# Nanobody mutations against a DUF1330 domain-containing protein

The target is a bacterial DUF1330 domain-containing protein.

Target sequence: MPKGYLVGHFTLTDKARFMGEYGTKVVAILEECGGKVLVRGGPVAYREGETADIEVVVEFPDSEAAQQCLQSEAYRAIKAGRTDNSSGRLVIVDGV

Starting nanobody, numbered sequentially along the chain: EVQLVESGGGLVQAGGSLRLSCVASGITVKDSYLAWYRQPPGNERDWVATIDPGLKMVADSVKGRFTVSRDNAKNTLYLQMNSLEPEDTATYYCWDSKRDIWGQGTLVTVSS

Backbone model:
């Protein structure tokens, strides 16, 4: 079974609210869902095209597990902290 | 058992500096998701700074004045606060987000 990857690319429109309502809380939730944080805002070694403030990659056992995590009560309780205070993309894709 | 103990607070005049410490036990700060929050008198706790494996970030209201860091050998998280203003008066807390554990807090009072 291929792994599932949650891939995020965010520009912060309100850094304090994003971090306080979402950013500091989300790792615990993702890990409870079986997620493993591989990338979270580390130094950018190469950039081409659009810029973002935060790059995120989280690995799950499969894409269904990632989808279920985003649908969980725990995640939905903090989701607005991200969506109200940032712009960008969040996708779930299969690995190879 | 995980414990977080803050220290370094006190009374300081505006323009002064303080360094807060958060000593951890039961976890390793190098690999932990830790943050500084503050609670001004009569208000809710506000996020101030984060240092974790991927992020090192401070709130815009303290940018250029506060620096977050850690000392892995002492298992300690620091908040260096410079150019303090009366609006920085608050109880400062260290928080472990994975376990939802708070320290007891350390009071910072900035007088004009």
């Amino acid at each position: 079974m291929p792994k599932g990857y949650l891939v995020g690319h965010f520009t912060l429109t309100d850094k304090a609210r994003f971090m306080g309502e979402y950013g500091t809380k989300v790792v615990a939730i993702l890990e409870e869902c079986g997620g493993k944080v591989l990338v979270r805002g580390g130094p950018v070694a190469y950039r081409e095209g659009e810029t973002a403030d935060i790059e995120v990659v989280v690995e799950f056992p499969d894409s269904e597990a990632a989808q279920q995590c985003l649908q969980s009560e725990a995640y939905r309780a903090i989701k607005a902290g991200r969506t109200d205070n940032s712009s960008g993309r969040l996708v779930i894709v299969d690995g190879v | 058992e995980v414990q977080l103990v803050e220290s370094g607070g006190g009374l300081v005049q505006a323009g002064g500096s303080l360094r807060l410490s958060c000593v951890a036990s039961g976890i390793t700060v190098k690999d932990s998701y830790l943050a500084w929050y503050r609670q001004p008198p009569g208000n809710e706790r506000d996020w101030v700074a984060t240092i974790d494996p991927g992020l090192k970030m401070v709130a815009d209201s303290v940018k250029g004045r506060f620096t977050v860091s850690r000392d892995n050998a002492k298992n300690t998280l620091y908040l260096q606060m410079n150019s303090l203003e009366p609006e920085d008066t608050a109880t400062y807390y260290c928080w472990d987000s994975k376990r939802d554990i708070w320290g007891q807090g350390t009071l910072v009072t900035v007088s004009s």

All structures and binding outcomes here are computed predictions, not laboratory measurements.

## Variant 1: Tyr33Leu and Gly54Pro

In the starting nanobody, the first parent, CDR1's Tyr33 rests against target Val27, and CDR2's Gly54 grazes target Arg40, Gly41 and Gly42. What do leucine and proline do here?

Result: The modelled interface deteriorates sharply, and no reliable pose emerges. Leucine may cover Val27 less well than a ring, or proline may overconstrain the loop.

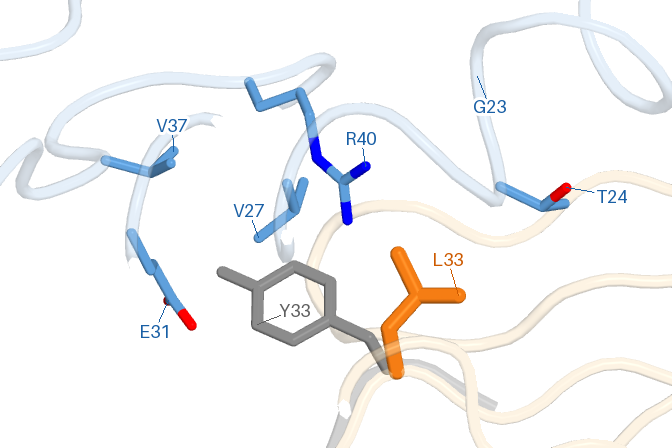
Tyr33Leu near target Thr24, Val27 and Arg40, with the old side chain gray, the new one orange and target residues blue. Each close-up shows one of several predicted models, with close polar atoms joined by dashes; the text follows the consensus of the predictions, so the two can differ.

## Variant 2: Ala35Asn and Leu55Ile

CDR1's Ala35 hardly reaches target Thr24, while CDR2's Leu55 lies against target Met19, Arg40 and Gly41. How do asparagine and isoleucine compare?

Result: The modelled interface improves, making this the new parent. Asn35 packs against Thr24, perhaps filling space that alanine left empty, and Ile55 keeps Met19 and Arg40. Binder Asp52 gains packing with Arg40, while binder Trp95 loses target Lys25. Either mutation could be responsible.

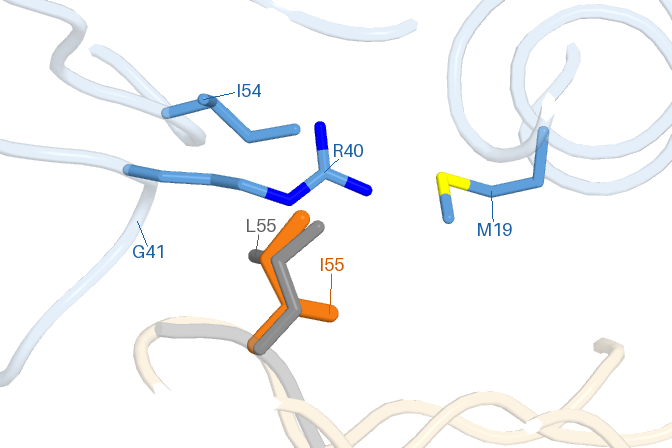
Leu55Ile beside target Met19, Arg40 and Gly41.

## Variant 3: Thr50Glu and Ile55Glu

Thr50 and Ile55, both in CDR2, touch target Met19, and Ile55 also meets Arg40. What happens when both become glutamate?

Result: The modelled interface deteriorates severely, with no dependable pose. Crowding negative charges around a hydrophobic methionine is probably costly, even with an arginine nearby.

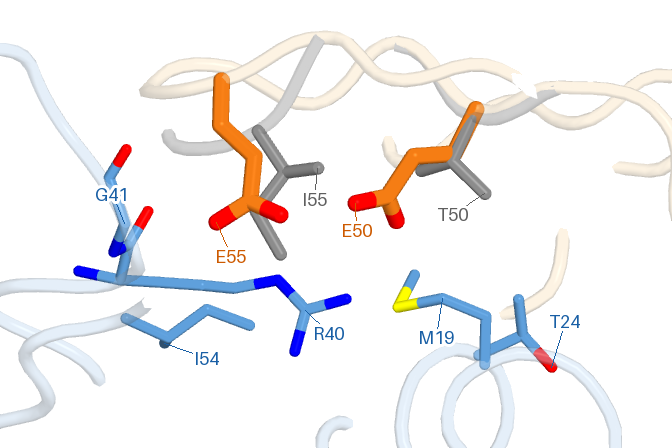
Thr50Glu and Ile55Glu overlaid on the parent's pose, near target Met19 and Arg40.

## Variant 4: Tyr33Thr and Gly54Glu

Tyr33 covers target Val27, and Gly54 skims the target from Arg40 to Gly42. What follows from a smaller residue at 33 and an acid at 54?

Result: A large deterioration leaves the modelled interface without a credible pose. Threonine offers less nonpolar surface, and glutamate may not fit where glycine sat.

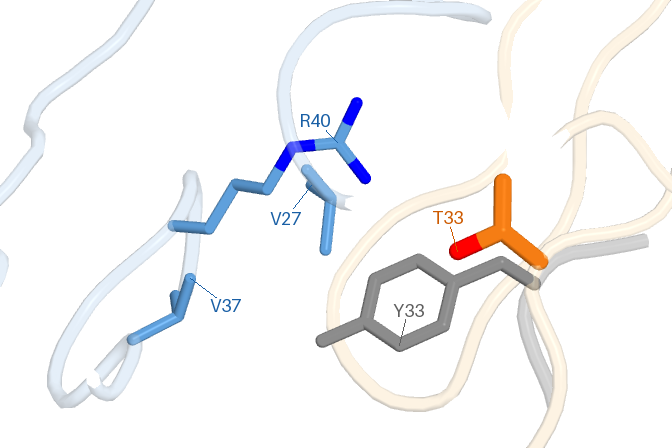
Tyr33Thr near target Val27, Val37 and Arg40.

## Variant 5: Tyr33Trp and Gly54Asn

The same binder positions face target Val27 and the Arg40 to Gly42 stretch. How do a larger ring and a small amide fare?

Result: The modelled interface deteriorates greatly, although both new residues keep their predecessors' contacts. Binder Trp47 gains target Gly20, but binder Asp52 loses its packing with Arg40, and binder Met57 loses target Leu12. Added bulk may shift CDR2.

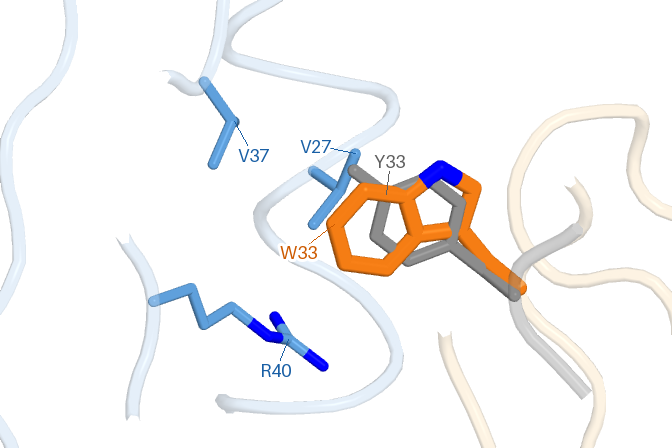
Tyr33Trp near target Val27, Val37 and Arg40.

## Variant 6: Tyr33Phe and Ile55Leu

Tyr33 contacts target Val27, and Ile55 contacts target Met19 and Arg40. What is the effect of removing the hydroxyl at 33 and restoring leucine at 55?

Result: The modelled interface deteriorates. Phe33 and Leu55 touch the same partners as before, so the contacts do not explain the decline.

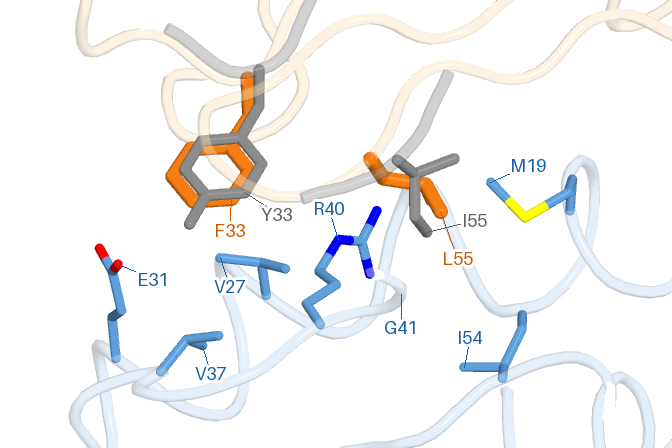
Ile55Leu and Tyr33Phe with target Met19, Val27 and Arg40.

## Variant 7: Met57Trp and Val58Gln

In CDR2, Met57 sits against target Leu12, Lys15, Met19 and Ile54, while Val58 forms a backbone hydrogen bond with Lys15. What do tryptophan and glutamine bring?

Result: An improvement in the modelled interface makes this variant the parent. Trp57 and Gln58 retain those contacts. The broad indole ring may fill this largely hydrophobic patch more fully, though glutamine could also contribute.

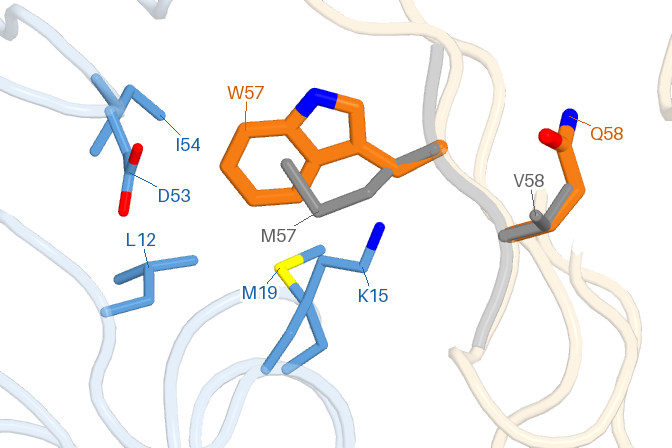
Met57Trp and Val58Gln beside target Leu12, Lys15, Met19 and Ile54.

## Variant 8: Asp52Glu and Gln58Ser

CDR2's Asp52 packs against target Arg40 and forms a salt bridge with it, while Gln58's backbone bonds to target Lys15. What if the acid lengthens and residue 58 shortens?

Result: The modelled interface deteriorates substantially. These interactions survive and binder Trp57 gains Arg40, but binder Thr50 and Ile55 lose target Met19, and Ile55 also loses Arg40. The longer acid may keep its bridge by displacing neighboring residues.

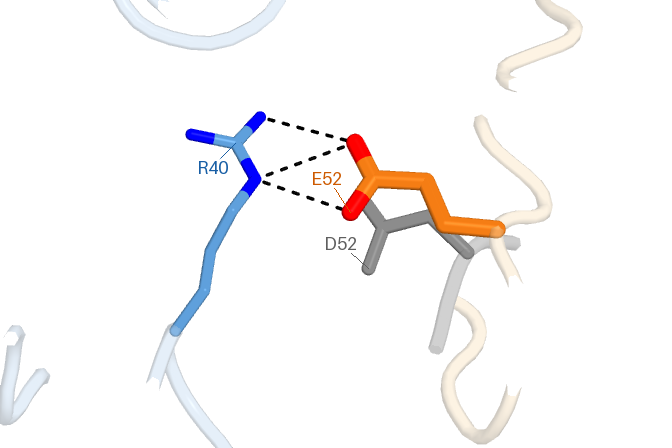
Asp52Glu beside target Arg40.

## Variant 9: Gly54Ala and Ile55Arg

In the current parent, Gly54 makes a backbone-to-backbone hydrogen bond with target Gly42, and Ile55 leans on target Met19 and Arg40. How does the loop respond to alanine and arginine?

Result: The modelled interface deteriorates steeply. Ala54 has no stable contact, and Arg55 moves to target Gly41 and Gly42, hydrogen-bonding to Gly41's backbone. Binder Thr50, Asp52 and Trp57 lose packing with Met19, Arg40 and Leu12, respectively. Gains by binder Tyr37 and Trp95 apparently cannot offset this disturbance of CDR2.

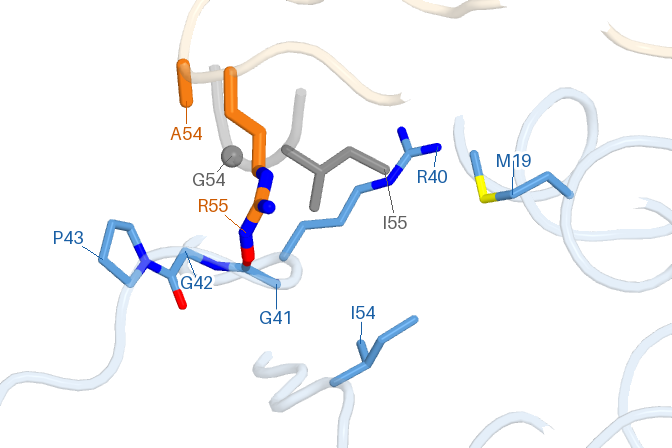
Ile55Arg and Gly54Ala near target Met19, Arg40, Gly41 and Gly42.

## Variant 10: Tyr33Lys and Gly54Tyr

Tyr33 lies on target Val27, and Gly54 bonds to target Gly42. What comes of a positive charge at 33 and a ring at 54?

Result: No trustworthy pose is found, and the modelled interface deteriorates drastically. Lysine may be repelled by nearby target Arg40, and tyrosine may crowd the close backbone approach.

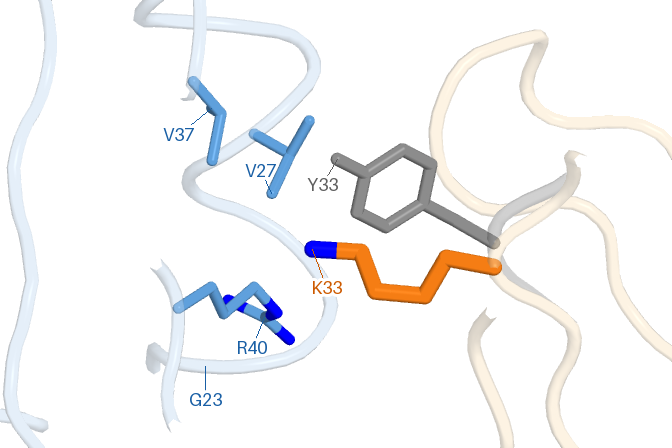
Tyr33Lys overlaid on the parent's pose, near target Val27 and Arg40.

## Variant 11: Trp57Met and Gln58Pro

Trp57 spans target Leu12, Lys15, Met19 and Ile54, next to Gln58's backbone bond with Lys15. What happens when methionine returns alongside a proline?

Result: The modelled interface deteriorates heavily. Both positions keep their partners, and binder Asp60 adds packing with Lys15, so the contacts offer no explanation. Reduced bulk at 57 or backbone strain from proline may be involved.

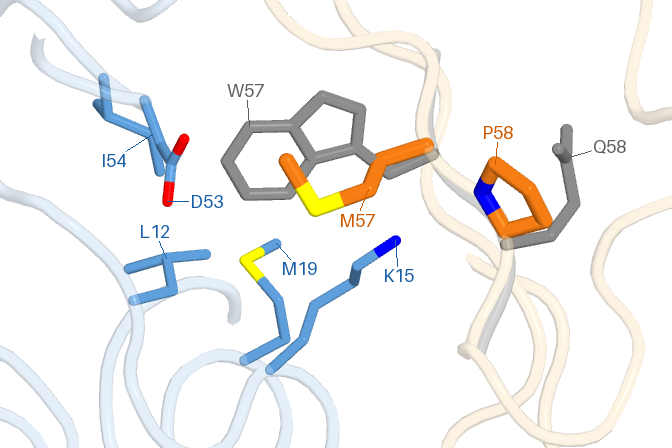
Trp57Met and Gln58Pro beside target Leu12, Lys15, Met19 and Ile54.

## Variant 12: Gly54Gln and Trp57Asp

Gly54 bonds to target Gly42, and Trp57 covers the target patch around Leu12, Lys15 and Met19. How do glutamine and aspartate perform there?

Result: There is a major deterioration of the modelled interface. Gln54 trades its backbone bond for packing with target Arg40, and Asp57 keeps only Lys15, through a salt bridge. Binder Thr50 and Ile55 lose Met19, while binder Tyr37 and Trp47 gain target Gly20. An exposed charge pair probably cannot replace the lost hydrophobic burial.

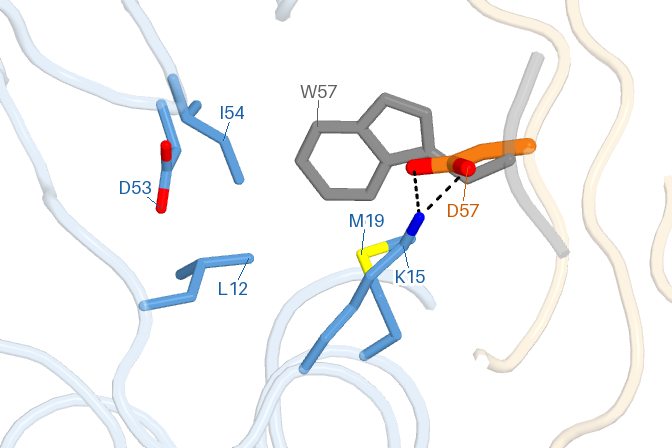
Trp57Asp beside target Leu12, Lys15, Met19 and Ile54.

## Variant 13: Asp52Ala and Ser97Thr

Asp52 pairs with target Arg40, and CDR3's Ser97 hydrogen-bonds to the backbone of target Thr24. What results from removing the acid and adding a methyl group at 97?

Result: The modelled interface deteriorates strongly. Thr97 keeps the bond and packs against Thr24 and target Lys25, but Ala52 makes no lasting contact. Binder Tyr33 gains Arg40, while binder Ile55 loses target Met19 and binder Lys98 loses packing with target Glu31. The missing salt bridge is a likely cause.

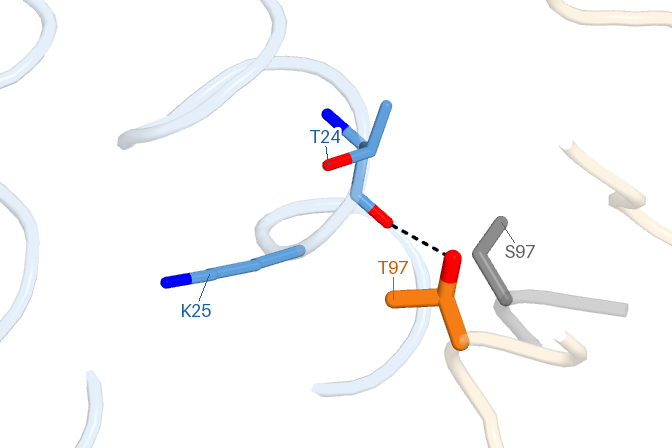
Ser97Thr beside target Thr24 and Lys25.

## Variant 14: Asp52Gly and Gly54Lys

Asp52 and Gly54 engage target Arg40 and Gly42, respectively. What do glycine and lysine do in their places?

Result: The modelled interface deteriorates sharply and has no convincing pose. Removing the acid while adding a positive charge probably makes CDR2 a poor match for Arg40.

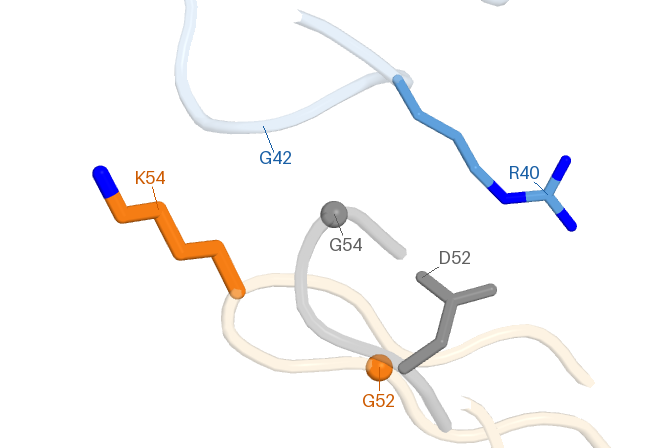
Gly54Lys and Asp52Gly overlaid on the parent's pose, near target Arg40 and Gly42.

## Variant 15: Trp57Met and Ser97Gly

Trp57 contacts target Leu12, Lys15, Met19 and Ile54, and Ser97 bonds to target Thr24. What if both residues shrink?

Result: The modelled interface deteriorates. Met57 keeps the same partners, but Gly97 loses the hydrogen bond and only brushes target Thr24 and Ala28. The missing hydroxyl, thinner packing at 57, or both may account for this.

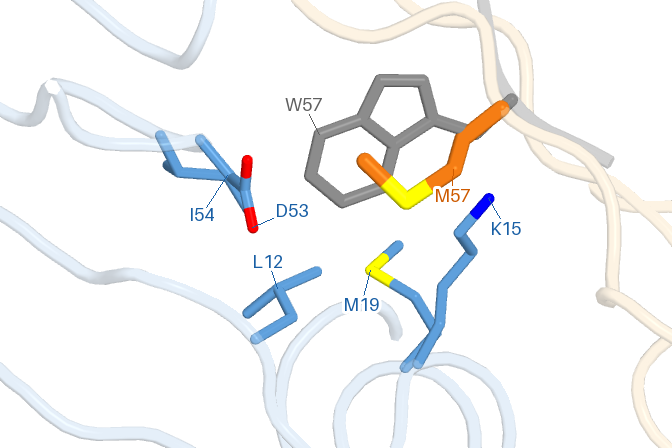
Trp57Met beside target Leu12, Lys15, Met19 and Ile54.

## Variant 16: Ile55Leu and Ser97His

Ile55 touches target Met19 and Arg40, while Ser97 bonds to target Thr24's backbone. How do leucine and histidine compare?

Result: A large deterioration of the modelled interface follows. Leu55 adds target Ile54 to its partners, and His97 keeps the bond while packing against Thr24. These contacts do not explain the outcome, though histidine may be too bulky beside the helix.

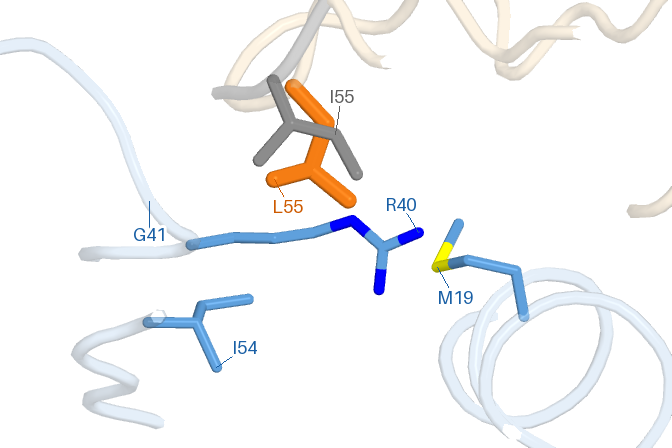
Ile55Leu near target Met19, Arg40, Gly41 and Ile54.

## The resulting design

Variant 7 is the best overall, carrying Ala35Asn, Leu55Ile, Met57Trp and Val58Gln. Its modelled interface improves on the starting one and is predicted with confidence.

Final sequence: EVQLVESGGGLVQAGGSLRLSCVASGITVKDSYLNWYRQPPGNERDWVATIDPGIKWQADSVKGRFTVSRDNAKNTLYLQMNSLEPEDTATYYCWDSKRDIWGQGTLVTVSS

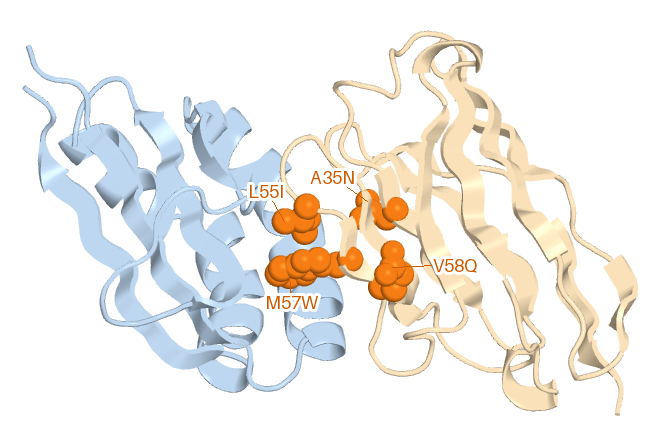
The whole final complex, with the target pale blue, the binder pale orange and the side chains that differ from the start as orange spheres.

## What this target wants from a binder

Mutations always come in pairs here, so preferences at single positions are inferences.

The predictions favor hydrophobic cover around target Met19, supplied by binder Trp47, Thr50, Ile55 and a large aromatic at 57 that also reaches target Leu12 and Ile54. They favor a short acid at 52 for target Arg40, and glycine at 54 for a close approach to target Gly42. Every variant replacing either residue fares far worse.

Along the target's helical surface, the favored binder places Tyr33 on Val27, with Asn35, Trp95 and the hydroxyls of Tyr37 and Ser97 at Thr24. Target Lys15 meets binder Asp60 and the backbone of Gln58, while target Glu31 pairs with binder Lys98. Positions 37, 47, 60, 95 and 98 are never varied, so their alternatives remain untested.

The predictions argue against charges at 50, 55 or 57, any side chain at 54, and probably proline at 58 or a bulky residue at 97. They also give no support to replacing Tyr33, or to adding contacts at the expense of the packing around target Met19.